# Swaps in a minibinder against an Hpt domain-containing protein

The target is an Hpt domain-containing protein from Magnetococcales.

Target sequence: MTEEADTLQVHIDQELAEIIPSYLENRHKDILRLTDLLAKRDFETMRVLGHRMKGSGAGYGLEEVSHIGAAMEQAARNQQPEILSTLIQDLVRYLERLEIVYT

Starting binder sequence: PSELEKKFMEIISKMVATAKGVSAEEKELMYRFMLIMVKKALSMTKEEREGTFYMLLDNYSSYGIKNLEENLKKLFDLVEKAS

The two are predicted to dock like this:
């Protein structure tokens, strides 16, 4: 049953329109990689990926990616696999709900 | 491209070429994003420029880029002088 899932409209500078699809594709690849890293308990690599998302998300106009990245960096530093699993799911849901409006 | 833009492109290209652990596609994304942000900085306030500088520094600090901070300073000094 689908309750209509709310989409998240995000307004992004038109100058970024050409590169946003590539940025988002890389985040989808990160989800796959993070899932594998968590299964292997490679928290240090997860910390680095979290740090990179934290640093980049807001610059692309995708603040939630930065927030998830910051939380992921912290949870990986503290070796918290249940929190990391939740954060990966948060990233999946964010990307699924995302609707980009270029302005 | 203007002479200023050519300087941006040269500095950014050299930095991105030294990045480690990333595909050619990711290097192209880095290059294009940095160039866009530095060009946008020409119309930013000083506070916005400072924020952009630290965002770029933080974002790219884990790629092993040689002289990252020094080259970002060069870019933003050029922006400051041109704006």
């Amino acid at each position: 049953m689908t309750e209509e899932a709310d989409t998240l409209q995000v307004h992004i500078d038109q100058e970024l329109a050409e590169i946003i699809p590539s940025y988002l594709e890389n985040r989808h690849k990160d989800i796959l990689r993070l899932t594998d890293l968590l299964a292997k308990r490679d928290f240090e690599t997860m910390r680095v990926l979290g740090h990179r998302m934290k640093g980049s998300g807001a610059g692309y106009g995708l603040e939630e990616v930065s927030h998830i990245g910051a939380a992921m960096e912290q949870a990986a530093r503290n070796q918290q696999p249940e929190i990391l699993s939740t954060l990966i799911q948060d990233l999946v849901r964010y990307l699924e709900r995302l609707e980009i409006v270029y302005t | 491209p203007s002479e200023l833009e050519k300087k941006f492109m040269e500095i950014i290209s050299k930095m991105v070429a030294t990045a480690k652990g990333v595909s050619a596609e990711e290097k192209e994304l880095m290059y294009r994003f940095m160039l866009i942000m530095v060009k946008k900085a020409l119309s930013m306030t000083k506070e916005e420029r400072e924020g952009t500088f630290y965002m770029l520094l933080d974002n790219y600090s884990s790629y092993g880029i040689k002289n990252l901070e020094e080259n970002l300073k060069k870019l933003f000094d050029l922006v400051e002088k041109a704006s």

All structures and binding outcomes here are computer predictions, not measurements.

## S62G

If we swap in S62G, does the binder hold onto the target any differently?

Prediction: Yes, it holds on better. The starting design has no reliable modelled position on the target. The mutant does, and its G62, in a loop, makes a backbone hydrogen bond to the target's R52. Glycine's flexibility may help the loop settle, although a backbone bond does not in itself require glycine. This mutant becomes the running best.

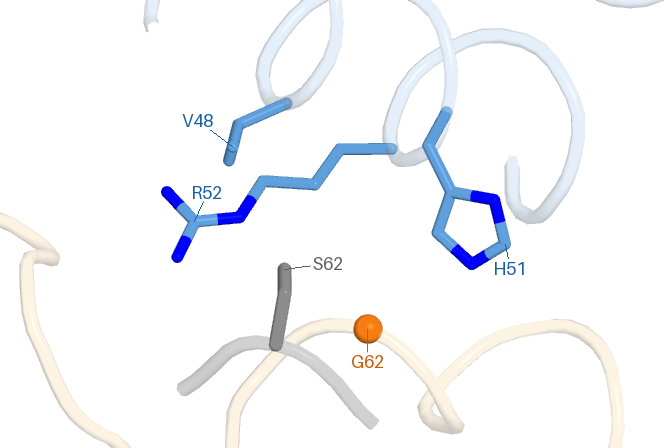
S62G near the target's V48, H51 and R52, with the old side chain in gray, the new one in orange and target residues in blue. Dashes in these pictures mark polar contacts in a single prediction; a bond that most other predictions lack is treated as absent in the text.

## F33L

Does the F33L mutant bind the target less well than the running best?

Prediction: Yes, less well. F33, on the binder's helix 2, rests against the target's L16, I19, G59 and Y60. With leucine there, the model cannot place the binder with confidence. Leucine is also hydrophobic, but this patch probably needs the broad, flat ring. F33 stays.

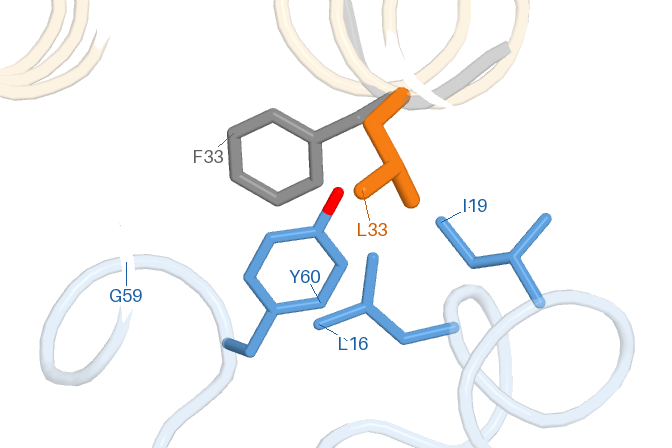
F33L laid onto the earlier design's pose, with the target's L16, I19, G59 and Y60.

## M34L+G62S

What's M34L+G62S likely to do to binding?

Prediction: Likely little or nothing. Neither methionine nor leucine at binder position 34, on helix 2, keeps in steady touch with the target. The restored S62 retains the backbone bond to the target's R52 and adds another hydrogen bond to it, while the binder's M55 loses contact with the target's G59. Serine can therefore serve at 62, at least alongside L34. The running best is unchanged.

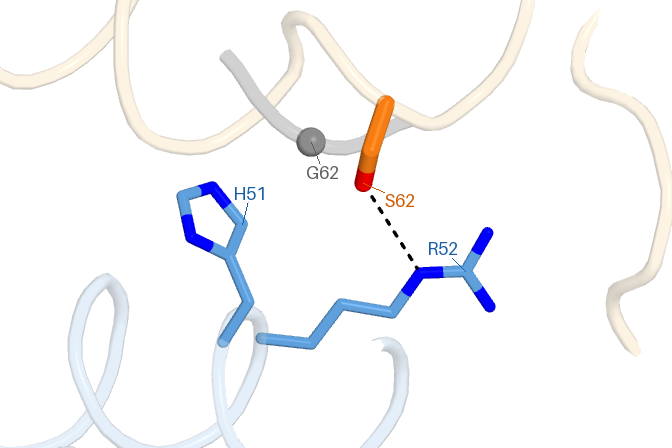
G62S beside the target's H51 and R52.

## E26L+D58L

Verdict on E26L+D58L?

Prediction: Strongly detrimental. The binder's E26, on helix 2, hydrogen-bonds to the target's N26 and forms a salt bridge with its R27, while D58, on helix 3, only grazes the target's G55. The mutant has no dependable docked position. Leucine can make neither of E26's polar interactions, so that swap is the likelier cause, though the pair does not separate them. Both are dropped.

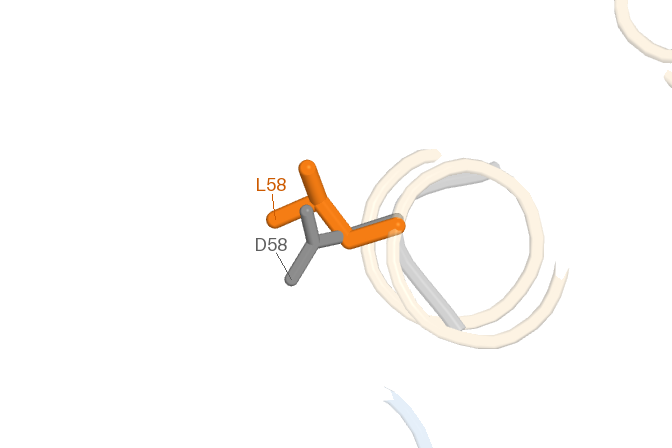
D58L laid onto the earlier design's pose, with no target residue close enough to draw.

## L29E

With L29E swapped in, does the binder hold onto the target any differently?

Prediction: Yes, it loses much of its hold. L29, on the binder's helix 2, nestles against the target's I19, Y23 and Y60. With glutamate, the modelled complex becomes uncertain. Burying a charge among these hydrophobic and aromatic side chains is probably costly. L29 stays.

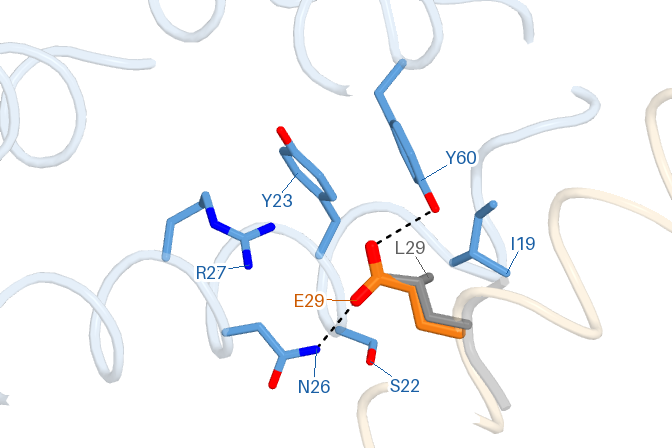
L29E with the target's I19, S22, Y23, N26, R27 and Y60.

## K20R+I36M

Does the K20R+I36M mutant bind less well than the running best?

Prediction: Yes, far less well. The binder's loop residue K20 makes a backbone hydrogen bond to the target's R52, and I36, on helix 2, lies against the target's L16 and I19. The mutant finds no convincing placement. Arginine keeps both the charge and the backbone, so suspicion falls on trading compact isoleucine for flexible methionine, but neither swap is tested alone. Neither is kept.

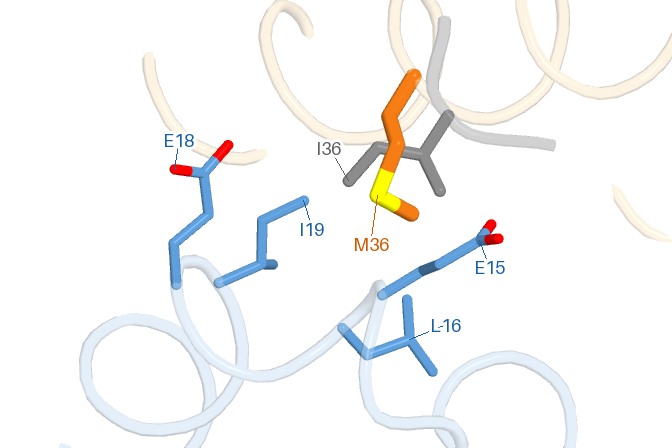
I36M with the target's E15, L16, E18 and I19.

## G62W

What's G62W likely to do to binding?

Prediction: Likely diminish it. The backbone bond from the binder's G62 to the target's R52 disappears, the tryptophan finds no lasting contact, and the binder docks differently. Since glycine and serine can both make that bond, this loop position seems to suit a small residue. G62 stays.

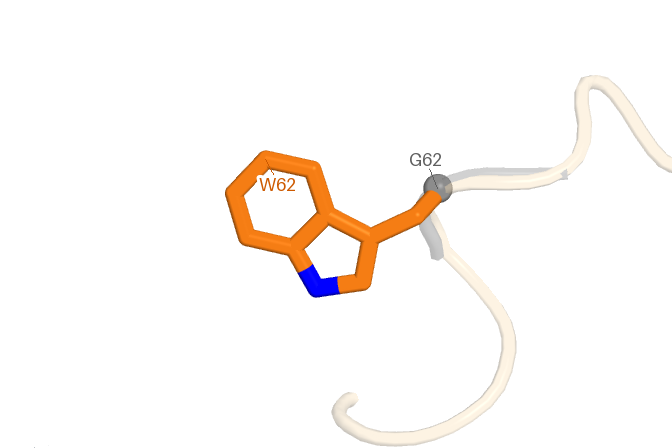
G62W with the old binder laid onto the new pose and no target residue near enough to draw.

## G51K

Verdict on G51K?

Prediction: Beneficial. Binder position 51, on helix 3, has no consistent contact with the target as glycine or as lysine, so the contacts do not explain the gain. Lysine favors a helix more than glycine does and may steady the binder's fold. The running best now carries S62G+G51K.

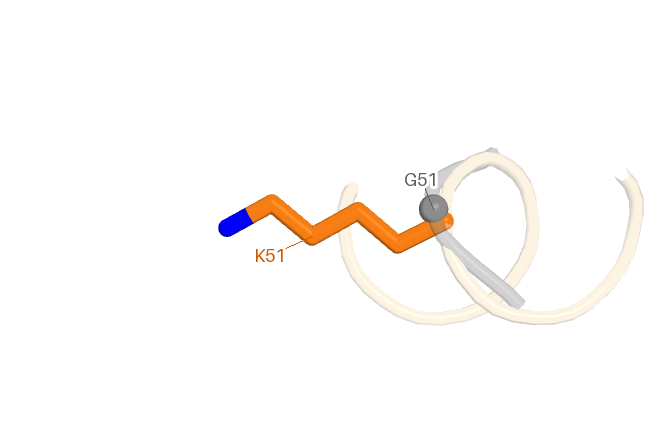
G51K, with no target residue close enough to draw.

## K40V

If we swap in K40V, does the binder hold on any differently?

Prediction: Yes, its hold is much weaker. K40, on the binder's helix 2, forms a salt bridge with the target's D13 and leans on its E15. The valine mutant cannot be docked with confidence. Short and uncharged, valine presumably can neither reach nor complement this acidic spot. K40 stays.

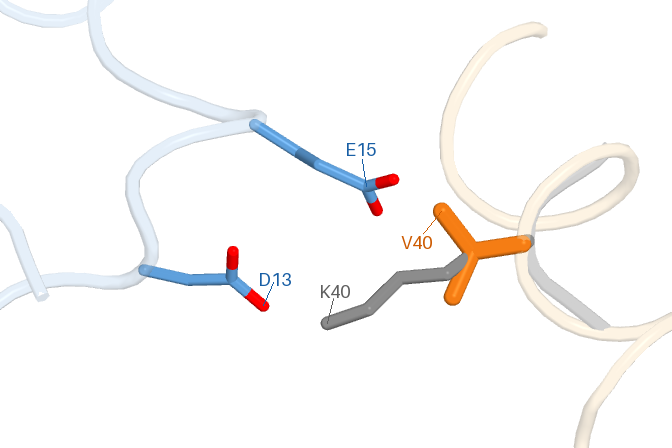
K40V laid onto the earlier design's pose, with the target's D13 and E15.

## L29M+R32H

Does the L29M+R32H mutant bind less well than the running best?

Prediction: Yes, much less well. Both swaps are on the binder's helix 2. Where L29 meets the target's I19, Y23 and Y60, methionine meets S22 and Y23. R32 hydrogen-bonds to the backbone of the target's E18 and lies against I19, whereas the shorter histidine only brushes I19. The binder's E26 also loses its links to the target's N26 and R27. The helix seems to sit less snugly, and either swap could be responsible. Both are dropped.

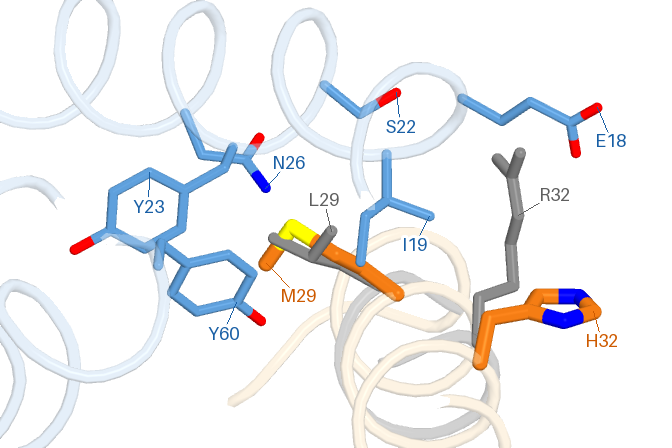
L29M+R32H with the target's E18, I19, S22, Y23, N26 and Y60.

## N59M

What's N59M likely to do to binding?

Prediction: Likely enhance it. N59, on the binder's helix 3, sits against the target's G55 and S56. Methionine keeps those contacts and extends to the target's G59 and Y60. Glycines leave a helix surface open, and a longer, nonpolar side chain can plausibly lie across it to reach the tyrosine ring. N59M joins the running best.

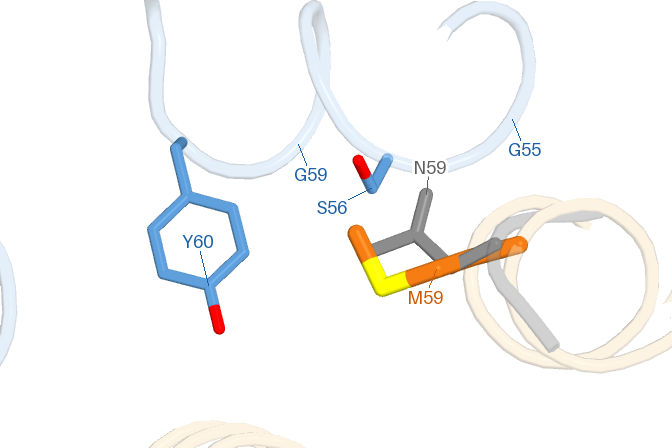
N59M with the target's G55, S56, G59 and Y60.

## L29A

Verdict on L29A?

Prediction: Strongly detrimental. In the running best, the binder's L29 presses against the target's I19, S22 and Y23. Alanine only skims I19, S22 and Y60. Elsewhere, the binder's E26 loses its hydrogen bond to the target's N26, and I36 comes away from the target's I19. A methyl group appears too small to fill the space and keep helix 2 seated. L29 stays.

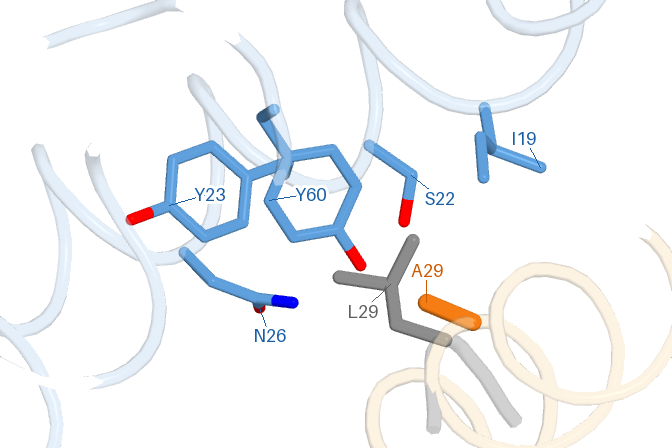
L29A with the target's I19, S22, Y23, N26 and Y60.

## L29F

If we swap in L29F, does the binder hold onto the target any differently?

Prediction: Yes, it loses a great deal of its hold. Of leucine's partners on the target, I19, S22 and Y23, phenylalanine keeps only S22. The salt bridge from the binder's E26 to the target's R27 also goes. With both smaller and larger hydrophobic residues faring badly, the site seems to select for leucine's size and shape. L29 is retained.

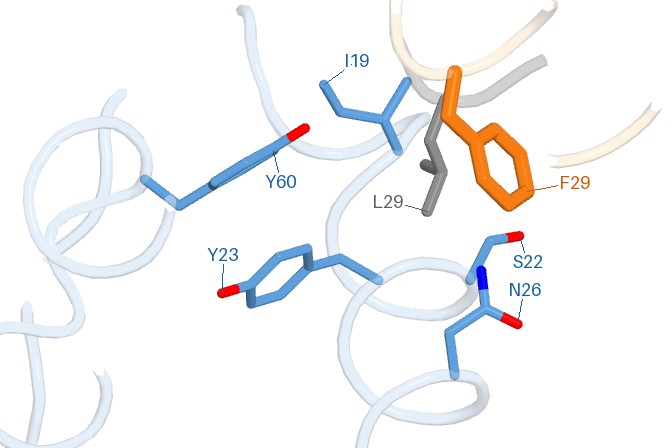
L29F with the target's I19, S22, Y23, N26 and Y60.

## K20Y+E25W

Does the K20Y+E25W mutant bind less well than the running best?

Prediction: No, about as well. Tyrosine at binder loop position 20 keeps the hydrogen bond to the target's R52, as suits a bond made by the backbone. On helix 2, E25 lightly touches the target's N26 and K29, while tryptophan lies against that K29. The added packing brings no evident gain in this pairing, and the running best is unchanged.

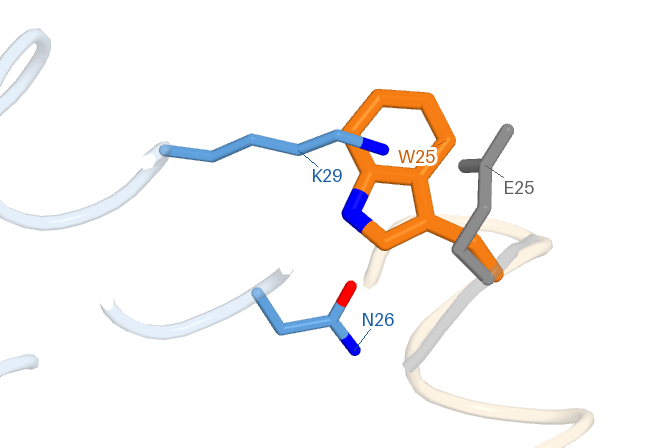
E25W with the target's N26 and K29.

## Y54N+K81D

What's Y54N+K81D likely to do to binding?

Prediction: Likely enhance it. Binder positions 54, on helix 3, and 81, on helix 4, make no steady contact with the target before or after, so the contacts offer no explanation. An effect on the binder's fold or overall charge is possible, and neither swap can be credited alone. Both join the running best.

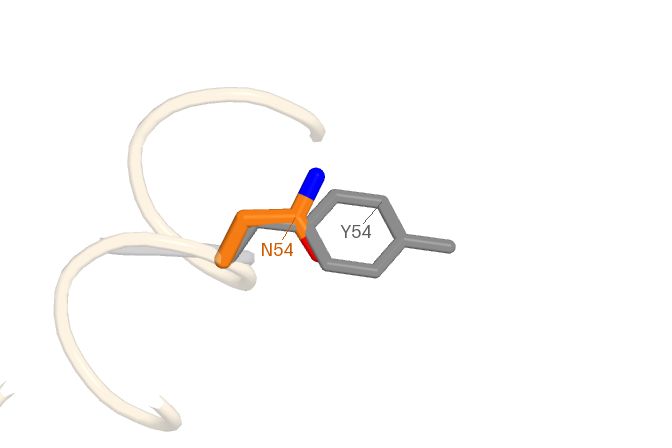
Y54N, with no target residue near enough to draw.

## E26Q

Verdict on E26Q?

Prediction: Strongly detrimental. Glutamine is close to glutamate in size but has no charge. The binder's salt bridge to the target's R27 is lost, and the hydrogen bond to the target's N26 fades to a glancing touch. Farther along helix 2, I36 loses contact with the target's I19. The negative charge seems to be what matters here, which also fits E26L+D58L. E26 stays.

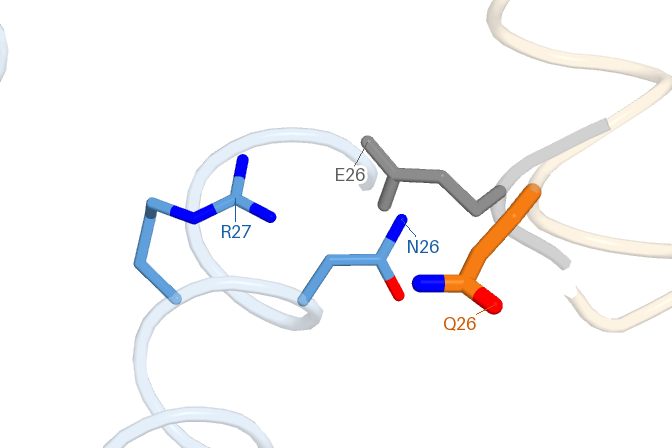
E26Q with the target's N26 and R27.

## F33M+I36N

If we swap in F33M+I36N, does the binder hold on any differently?

Prediction: Yes, it holds on far more weakly. The binder's F33 and I36 share the target's L16 and I19, and F33 also reaches the target's G59 and Y60. The mutant has no trustworthy modelled position. Removing the ring and putting a polar amide against hydrophobic residues could each do harm, and their shares cannot be separated. Neither swap is kept.

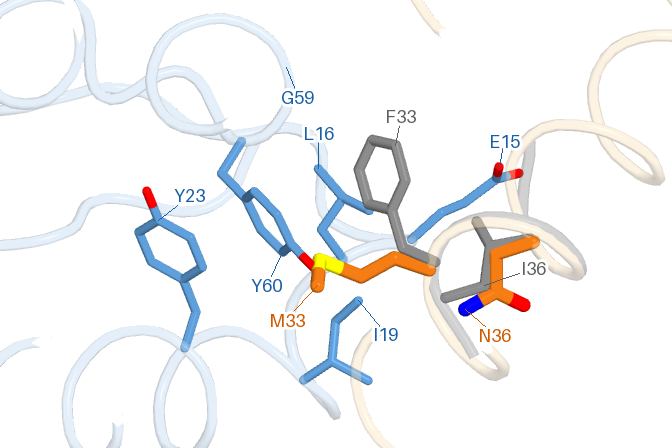
F33M+I36N laid onto the earlier design's pose, with the target's E15, L16, I19, Y23, G59 and Y60.

## F33I

Does the F33I mutant bind less well than the running best?

Prediction: Yes, far less well. Isoleucine keeps F33's contacts with the target's I19 and Y60 but gives up L16 and G59. The binder's M55 now touches that G59, while its L29 loses the target's Y23 and Y60. As with leucine, a smaller aliphatic side chain seems unable to span the patch that the ring covers. F33 stays.

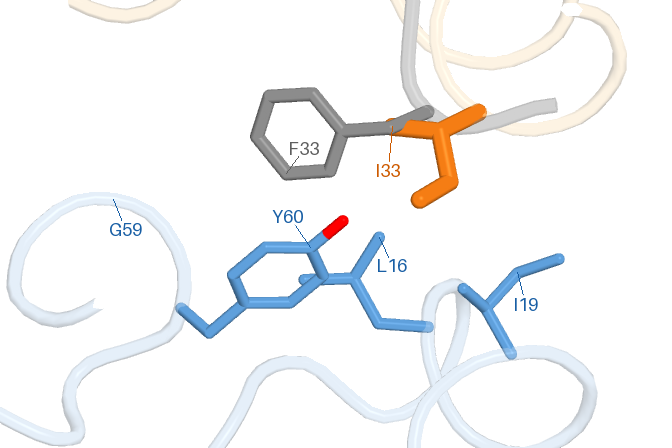
F33I with the target's L16, I19, G59 and Y60.

## The overall best

The best design carries G51K+Y54N+N59M+S62G+K81D. It is predicted to bind far better than the starting design, with a confidently modelled interface.

Final binder sequence: PSELEKKFMEIISKMVATAKGVSAEEKELMYRFMLIMVKKALSMTKEEREKTFNMLLDMYSGYGIKNLEENLKKLFDLVEDAS

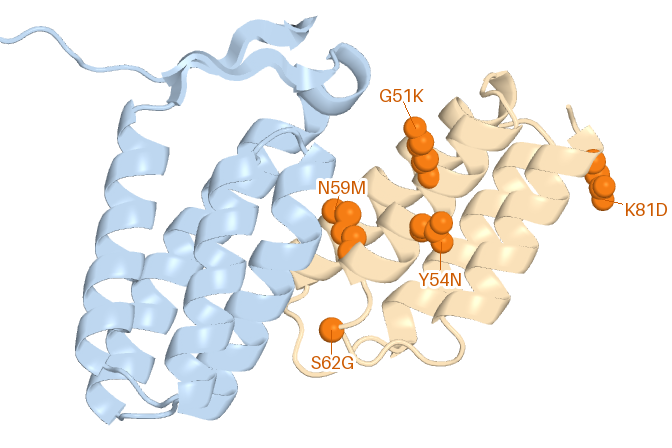
The whole final complex, with the target in pale blue, the binder in pale orange and side chains that differ from the start as orange spheres.

## What does this target want from a binder?

The predictions favor a closely fitted hydrophobic face on the binder's helix 2, covering the target's L16, I19, Y23 and Y60. That means leucine at 29, phenylalanine at 33 and probably isoleucine at 36, though 36 is only changed in pairs. Methionine at 59, on helix 3, extends this face over the target's G55 and S56 to Y60.

Around it, they favor complementary charges: the binder's E26 for the target's R27 and N26, and K40 for D13. The binder's R32, never swapped alone, pairs with the target's E18 in the final design.

The binder's loops hold the target's R52 through backbone hydrogen bonds from K20, G21 and G62, with Y63 resting against it and S61 bonding to the target's H51. Position 20 can accept tyrosine, while 62 appears to need a small residue. Swaps away from the interface can also improve predicted binding, for reasons the contacts do not show.

The predictions argue against removing the charge at binder position 26 or 40, charging or resizing 29, replacing the ring at 33 with an aliphatic side chain, and putting a bulky residue at 62.